Mutating a minibinder against a Ner winged helix-turn-helix protein

A methionine in a loop, flanked by a lysine and an arginine, stood out on the target as a flexible, greasy side chain between positive charges. The target was the Ner winged helix-turn-helix DNA-binding domain-containing protein from Rhodobacterales, and the binder was a helical design of 75 residues.

Target sequence: MCQTDRYFASHQMLKAELQIRGTSLAQLSRDLGVSAAALTLVGQGKMRSATIEKALAEAAGTTPEQLWPGRDKKGSEMD

Starting binder: SLRKATKEERELVNKIFNKYGLSYDVLRKKLLKEMDEEIAEEVVSMARRAKNEGVTEIAFKDFIAILKQVLGFDA

Structure prediction before any mutation:
């Protein structure tokens, strides 16, 4: 299973959550001075950026671990 | 915001386009596999401005990272 594809559904939920909160990726792009394309690729788990990841999580009212579960765990599974 | 692109930045964009045989249409098609049309057109516009007008976005490194992801070059 391709790991980059596993976050597509989470990214769609992120966009919906931003809309519920009265904002959007486009608005975050303007506020942060970051391209909307970079926000999208990072949100989809296809590109890494600590600044963008933190901003997306804050805007959605959650944490990076909840947006991209298990991505930063170092091979630990059930331990 | 837009700023004047450095000579090095313009040369990098041109080098990437030449190496991968890109046109704006080819780039647009590749971008559309990853992102919405509005965002893809924004990236194409950034490339067009850097190549033809000598201007770029303040976040030039993000633009290059997007090209890296979409074209599949890692090293």
């Amino acid at each position: 299973m391709c790991q980059t594809d596993r976050y597509f559904a989470s990214h769609q939920m992120l966009k919906a959550e931003l809309q519920i909160r009265g904002t959007s990726l486009a608005q975050l792009s303007r506020d942060l001075g970051v391209s909307a394309a970079a926000l999208t690729l990072v949100g989809q788990g296809k590109m890494r950026s600590a600044t963008i990841e933190k901003a997306l999580a804050e805007a959605a009212g959650t944490t990076p671990e909840q947006l991209w579960p298990g991505r930063d765990k170092k091979g630990s599974e059930m331990d | 915001s837009l700023r004047k692109a450095t000579k090095e930045e313009r040369e990098l964009v041109n080098k990437i386009f030449n190496k991968y045989g890109l046109s704006y249409d080819v780039l647009r098609k590749k971008l559309l596999k990853e992102m919405d049309e509005e965002i893809a057109e924004e990236v194409v516009s950034m490339a067009r401005r850097a190549k033809n007008e000598g201007v770029t976005e303040i976040a030039f490194k993000d633009f290059i990272a997007i090209l890296k992801q979409v074209l599949g070059f890692d090293a």

Every structure and outcome here came from computed predictions of the interface, with no affinity measured. Each mutant was made from the working design, meaning the best so far, and its mutations were carried forward only if it outperformed that design.

The first mutant, K15R/L31G, changed helices 1 and 2. The starting binder had no reliable placement on the target, so none of its residues had assignable contacts. The mutant seemed, in prediction, to bind less strongly than the start. Its placement was also uncertain, leaving no contacts to explain the result.

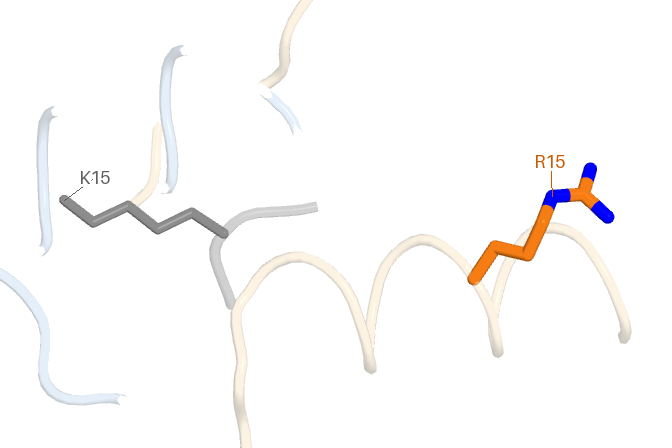
Binder mutation K15R, with the old side chain gray and the new one orange; target residues, blue in close-ups, are too distant to appear here. Dashes in these pictures mark polar contacts in a single prediction; some don't hold up in repeat predictions, and the text doesn't count them.

E34S/D62T/I66T put small hydroxyl side chains in place of an acid in helix 2 and an acid and an isoleucine in helix 4. The predicted effect was unfavorable for binding. No trustworthy complex emerged, and the cause stayed unknown.

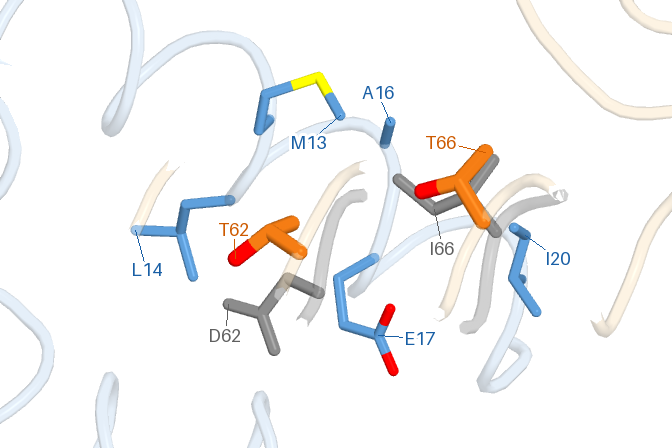
D62T and I66T with target M13, L14, A16, E17 and I20.

I39Y/A59E brought an aromatic ring to helix 3 and a negative charge to helix 4. Compared with the start, the computed binding outcome was a loss. This mutant had no dependable position either, so neither change could be blamed.

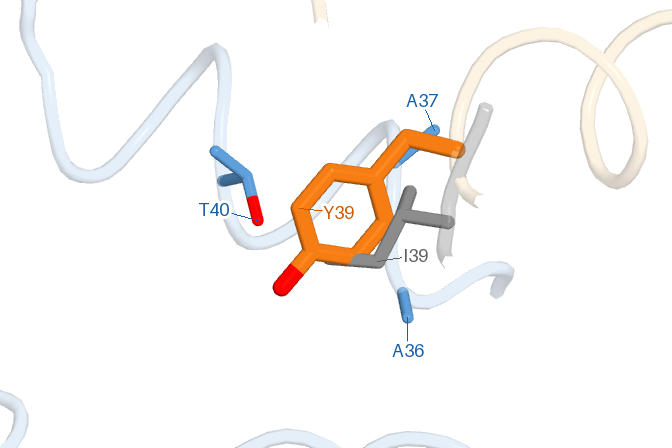
I39Y with target A36, A37 and T40.

M35I/V43K/Q69W placed a branched residue in the loop after helix 2, a lysine in helix 3 and a bulky tryptophan in helix 4. The expected effect was weaker binding. The docking remained unresolved and offered no explanation.

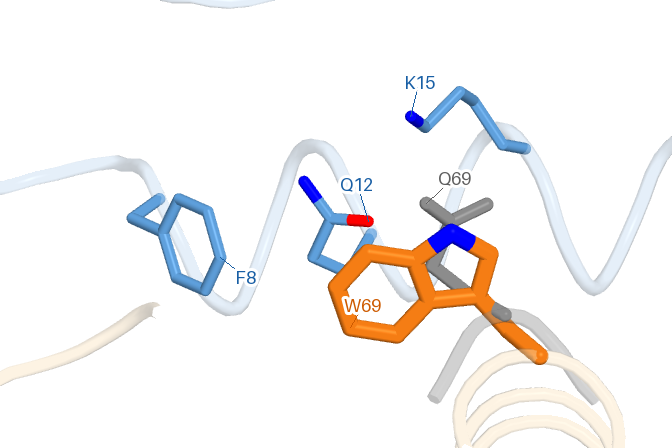
Q69W with target F8, Q12 and K15.

I39T/E53G/K61N, again made from the start, shortened a side chain in helix 3 and removed charges from the following loop and helix 4. In the model, this mutant appeared to bind far more strongly, and it became the working design. The binder now had a well-defined position, with T39 resting against A37 and L41 on a target helix. G53 and N61 made no lasting contact. Threonine is branched like isoleucine but smaller, which may suit a close approach to that helix, although the other mutations could have helped indirectly.

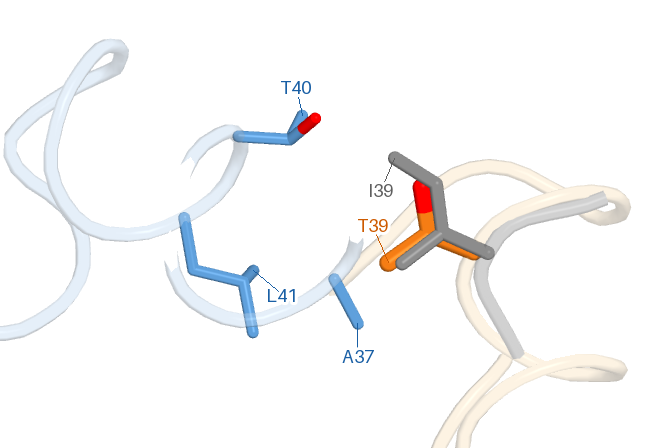
I39T with target A37, T40 and L41.

L2S/Q69A changed an N-terminal leucine with no steady target contact and a helix 4 glutamine that lay against target M47 and R48, hydrogen bonding to the R48 backbone. The effect on predicted binding was highly unfavorable. A69 only grazed target L41 and K46, and other contacts shifted: binder T39 left target L41, and binder E42 lost its hydrogen bond to the target A37 backbone. Alanine has neither glutamine's reach nor its amide, so an anchor was probably removed.

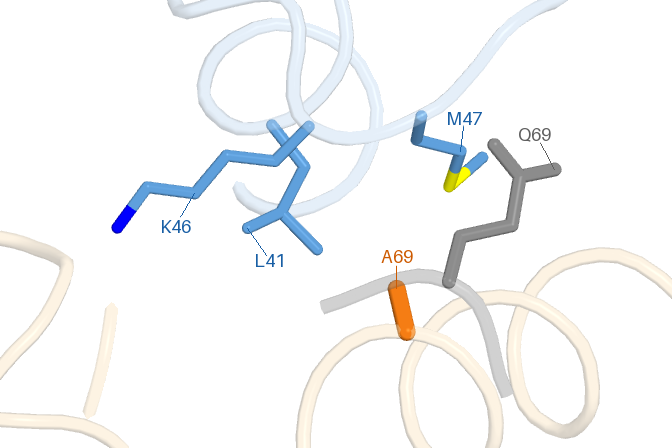
Q69A with target L41, K46 and M47.

T39I/M46L altered helix 3, where T39 met target A37 and L41 and M46 leaned on target S35. Against the working design, the modelled binding outcome was a large loss. The binder no longer settled convincingly anywhere. The restored isoleucine may have been too bulky, or branched leucine may have fitted poorly where flexible methionine had been.

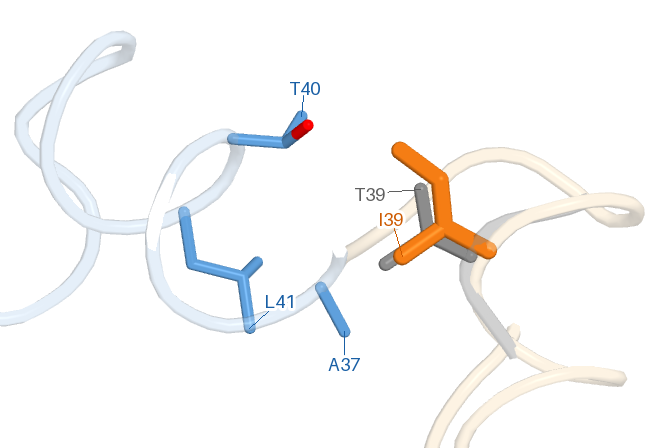
T39I with target A37, T40 and L41.

L2K/D62S paired another change at the noncontacting L2 with one in helix 4, where D62 hydrogen bonded to the backbone of target S35 and touched A38. Binding was expected to become much weaker. The binder adopted a different pose, with S62 against target S10 and M13. A carboxylate is a good acceptor for a backbone NH, and the shorter, neutral serine plausibly could not hold the same position.

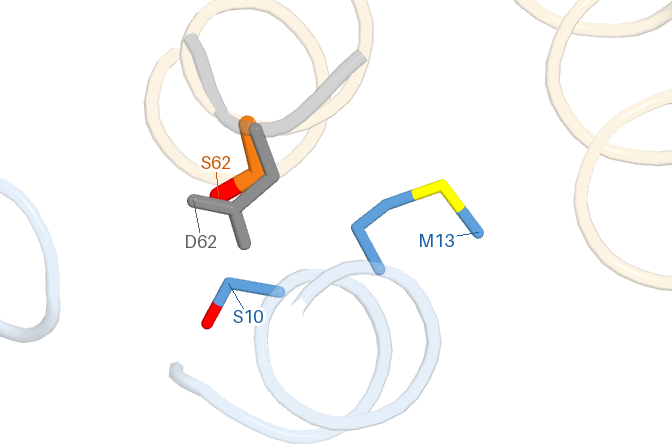
D62S with target S10 and M13.

T56S/A65S changed a loop threonine that had no stable contact and a helix 4 alanine that just brushed target M47. The prediction suggested stronger binding than for the working design, and both mutations were kept. S65 now sat properly against M47, while S56 still had no target partner. The slightly larger serine may have closed a small gap, though its contribution was not separated from that of the loop change.

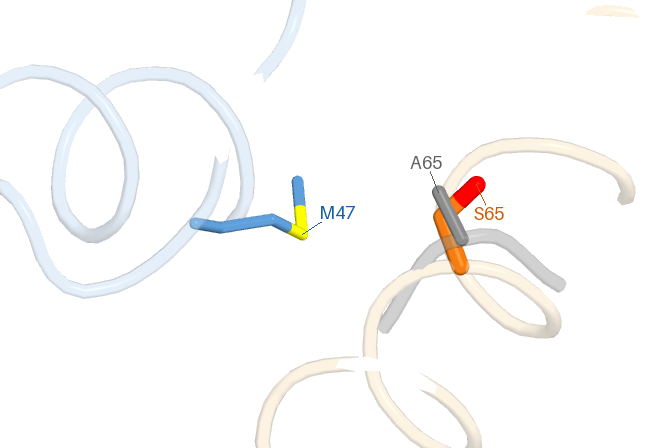
A65S with target M47.

S65I/I66L changed neighbors in helix 4, both of which touched target M47, with I66 also reaching L41. The computed effect was strongly unfavorable for binding. No reliable complex remained. Isoleucine at 65 may have crowded the methionine, and leucine at 66, although as hydrophobic as isoleucine, branches at a different carbon and may have fitted less well.

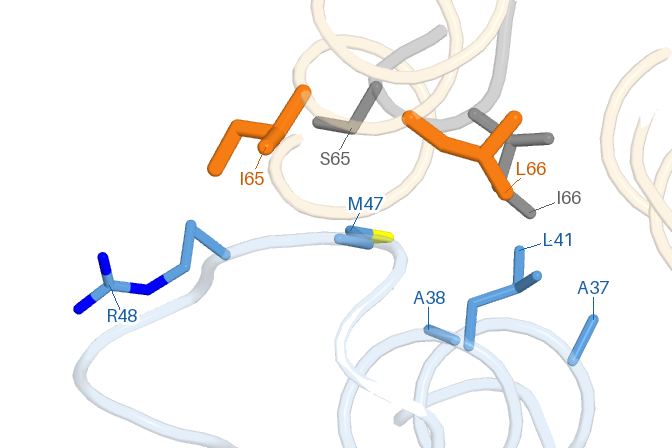
S65I and I66L with target A37, A38, L41, M47 and R48.

E42Y/V43I enlarged adjacent residues in helix 3. E42 had lain against target A36 and A37 and hydrogen bonded to their backbone, while V43 skimmed A37. Relative to the working design, the predicted outcome was a large loss of binding. The placement became uncertain. Backbone NH groups near the start of a helix often welcome a carboxylate, a role tyrosine would fill poorly, though added bulk at 43 could also have mattered.

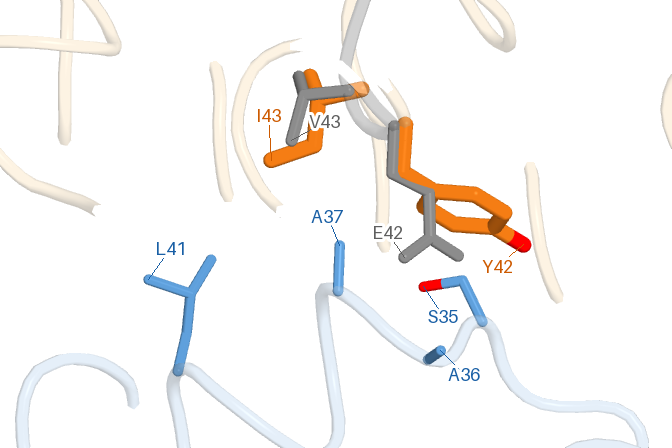
E42Y and V43I with target S35, A36, A37 and L41.

E34D/M35L/T39I ran from helix 2 through the loop into helix 3. The backbone of E34 had hydrogen bonded to target K46, M35 had touched target L41, and T39 had met A37 and L41. The likely effect, as modelled, was much weaker binding. D34 lost the hydrogen bond and scarcely reached K46, L35 stayed on L41, and I39 contacted target T40 as well as A37 and L41. Broader contact need not mean better fit: the isoleucine may have nudged the binder aside, or the lost bond may have been the main cost.

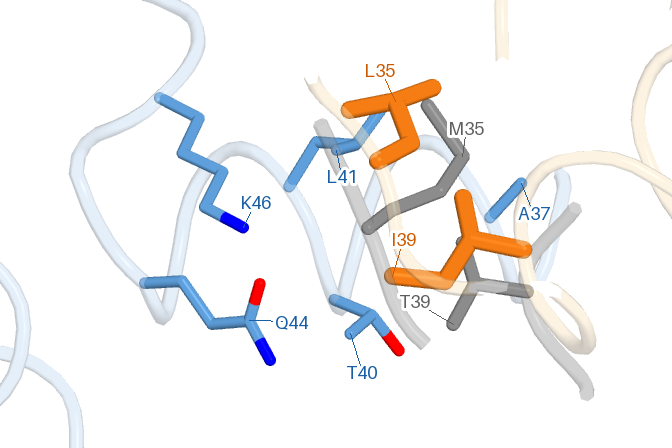
M35L and T39I with target A37, T40, L41, Q44 and K46.

Q69Y/V70L enlarged residues late in helix 4. Q69 had touched target M47 and bonded to the R48 backbone, and V70 had lightly brushed target L41, K46 and M47. This mutant seemed, by computation, to bind far less strongly than the working design. Y69 lay on L41 and K46 instead, and L70 had no steady contact. Binder E34 traded its backbone hydrogen bond to K46 for a salt bridge, and binder T39 slid from target L41 to A36. As with alanine at 69, losing the glutamine's hydrogen bond may have let the interface slip.

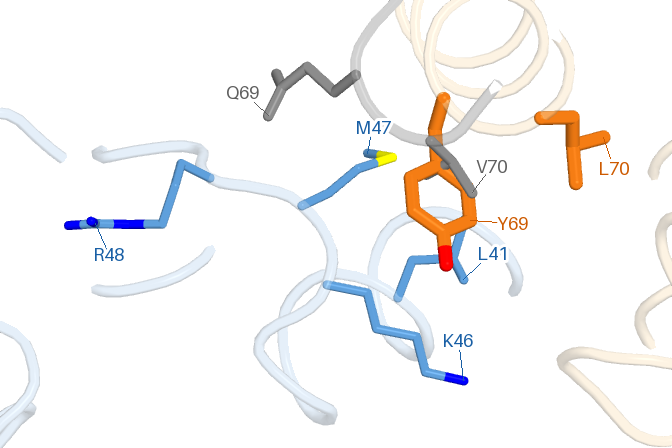
Q69Y and V70L with target L41, K46, M47 and R48.

G53E/S65A restored starting residues at a loop position without steady contacts and at the serine beside target M47. The modelled effect was very unfavorable for binding. The binder lost its defined position. Since an earlier working design had docked with A65, suspicion fell on G53E or the combination. Glycine may permit a loop shape that glutamate resists, but the contacts did not show this.

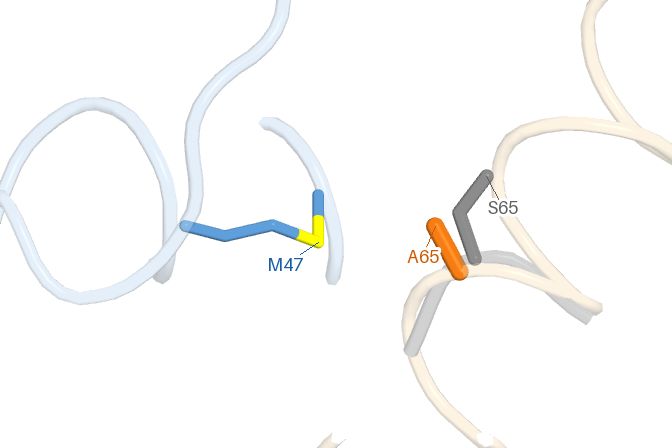
S65A with target M47.

L31G/A59Q changed residues in helices 2 and 4, neither in regular contact with the target. With the working design as reference, the predicted binding outcome was a gain, and both mutations were carried forward. G31 still had no target partner, and Q59 only grazed target G33. Elsewhere, binder I66 gained contact with target A37, and binder V70 with target M47, suggesting that helix 4 had seated more closely. L31G had also appeared in the losing first mutant, so its own value remained unclear.

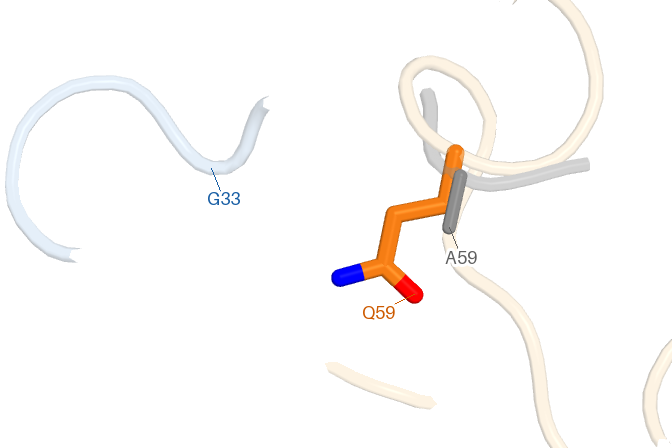
A59Q with target G33.

T39S/I58S/Q59I trimmed the threonine on target A37 and L41 and changed helix 4, where I58 rested on target V34 and Q59 skimmed G33. Binding was predicted to get much weaker. No credible placement survived. Both serines removed nonpolar surface from packing positions, a plausible cause, although the mutations could not be judged separately.

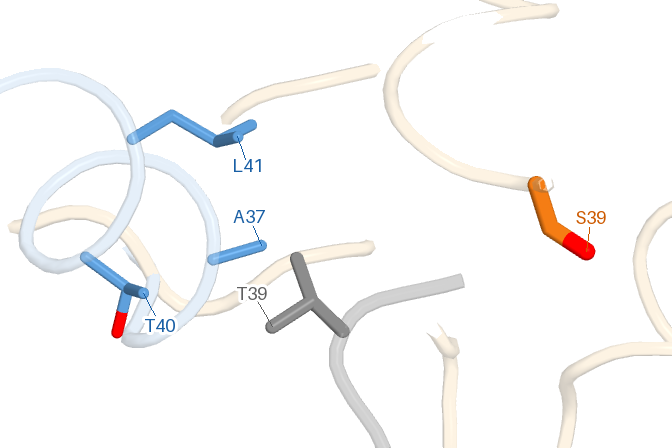
T39S with target A37, T40 and L41.

T39I/S65I put isoleucine in place of the small residues facing target A37 and L41 and target M47, respectively. In the prediction, it appeared to bind far less strongly than the working design. Its docking was unreliable. Each mutation had already featured in a large loss, consistent with limited room at these positions, though neither was tested alone.

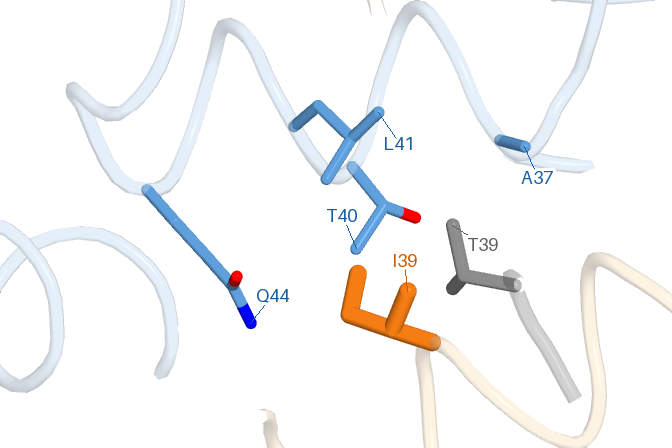
T39I with target A37, T40, L41 and Q44.

Q59V/D62N/Q69M ran along helix 4. Q59 had grazed target G33, D62 had touched target A38 and hydrogen bonded to S35 and its backbone, and Q69 had engaged target M47 and the R48 backbone. The computed effect was highly unfavorable for binding. The model could no longer place the binder with confidence. Asparagine and methionine roughly preserve the size of the residues they replaced, so the missing charge at 62 or amide at 69 was a likely cause.

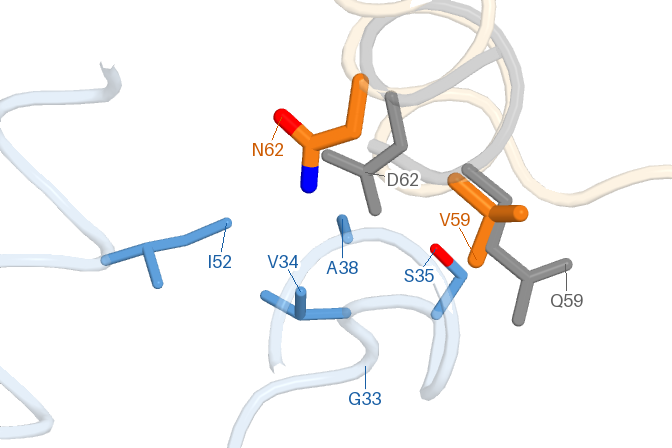
Q59V and D62N with target G33, V34, S35, A38 and I52.

The best design overall carried L31G/I39T/E53G/T56S/A59Q/K61N/A65S. It had a confidently modelled interface and was predicted to bind far more strongly than the start.

Final binder: SLRKATKEERELVNKIFNKYGLSYDVLRKKGLKEMDEETAEEVVSMARRAKNGGVSEIQFNDFISILKQVLGFDA

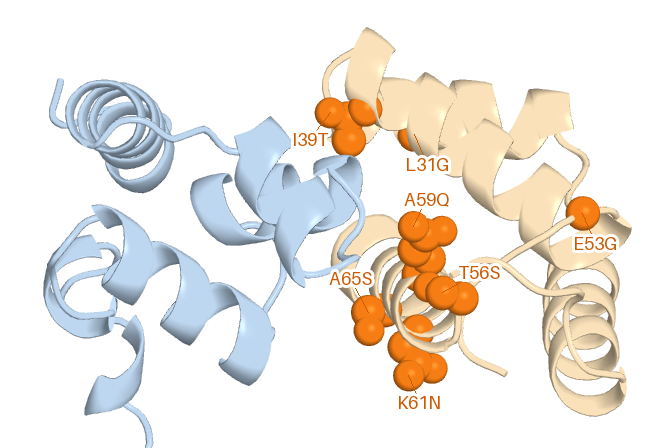
The final complex, with the target pale blue, the binder pale orange and side chains that differ from the start shown as orange spheres.

The predictions favored a binder that hydrogen bonded to the target's backbone around a modest nonpolar patch. That meant glutamate at binder position 42 for target A36 and A37, aspartate at 62 for target S35, and glutamine at 69 for target R48, while the binder's own backbone at 34 engaged target K46. Hydrophobic binder residues supplied much of the packing: M35 and I66 on target L41, I66 and V70 on target M47, I58 on target V34, and M46 on target S35.

Small side chains were favored at binder positions 39 and 65, with threonine facing target A37 and L41 and serine facing target M47, and glycine at 53 may have helped indirectly. Because mutations always came in groups, these preferences remained inferences. The predictions argued against adding bulk at 39 or 65, trimming 39 and 58 to serine, or exchanging the hydrogen-bonding side chains at 42, 62 and 69, even for residues of similar size.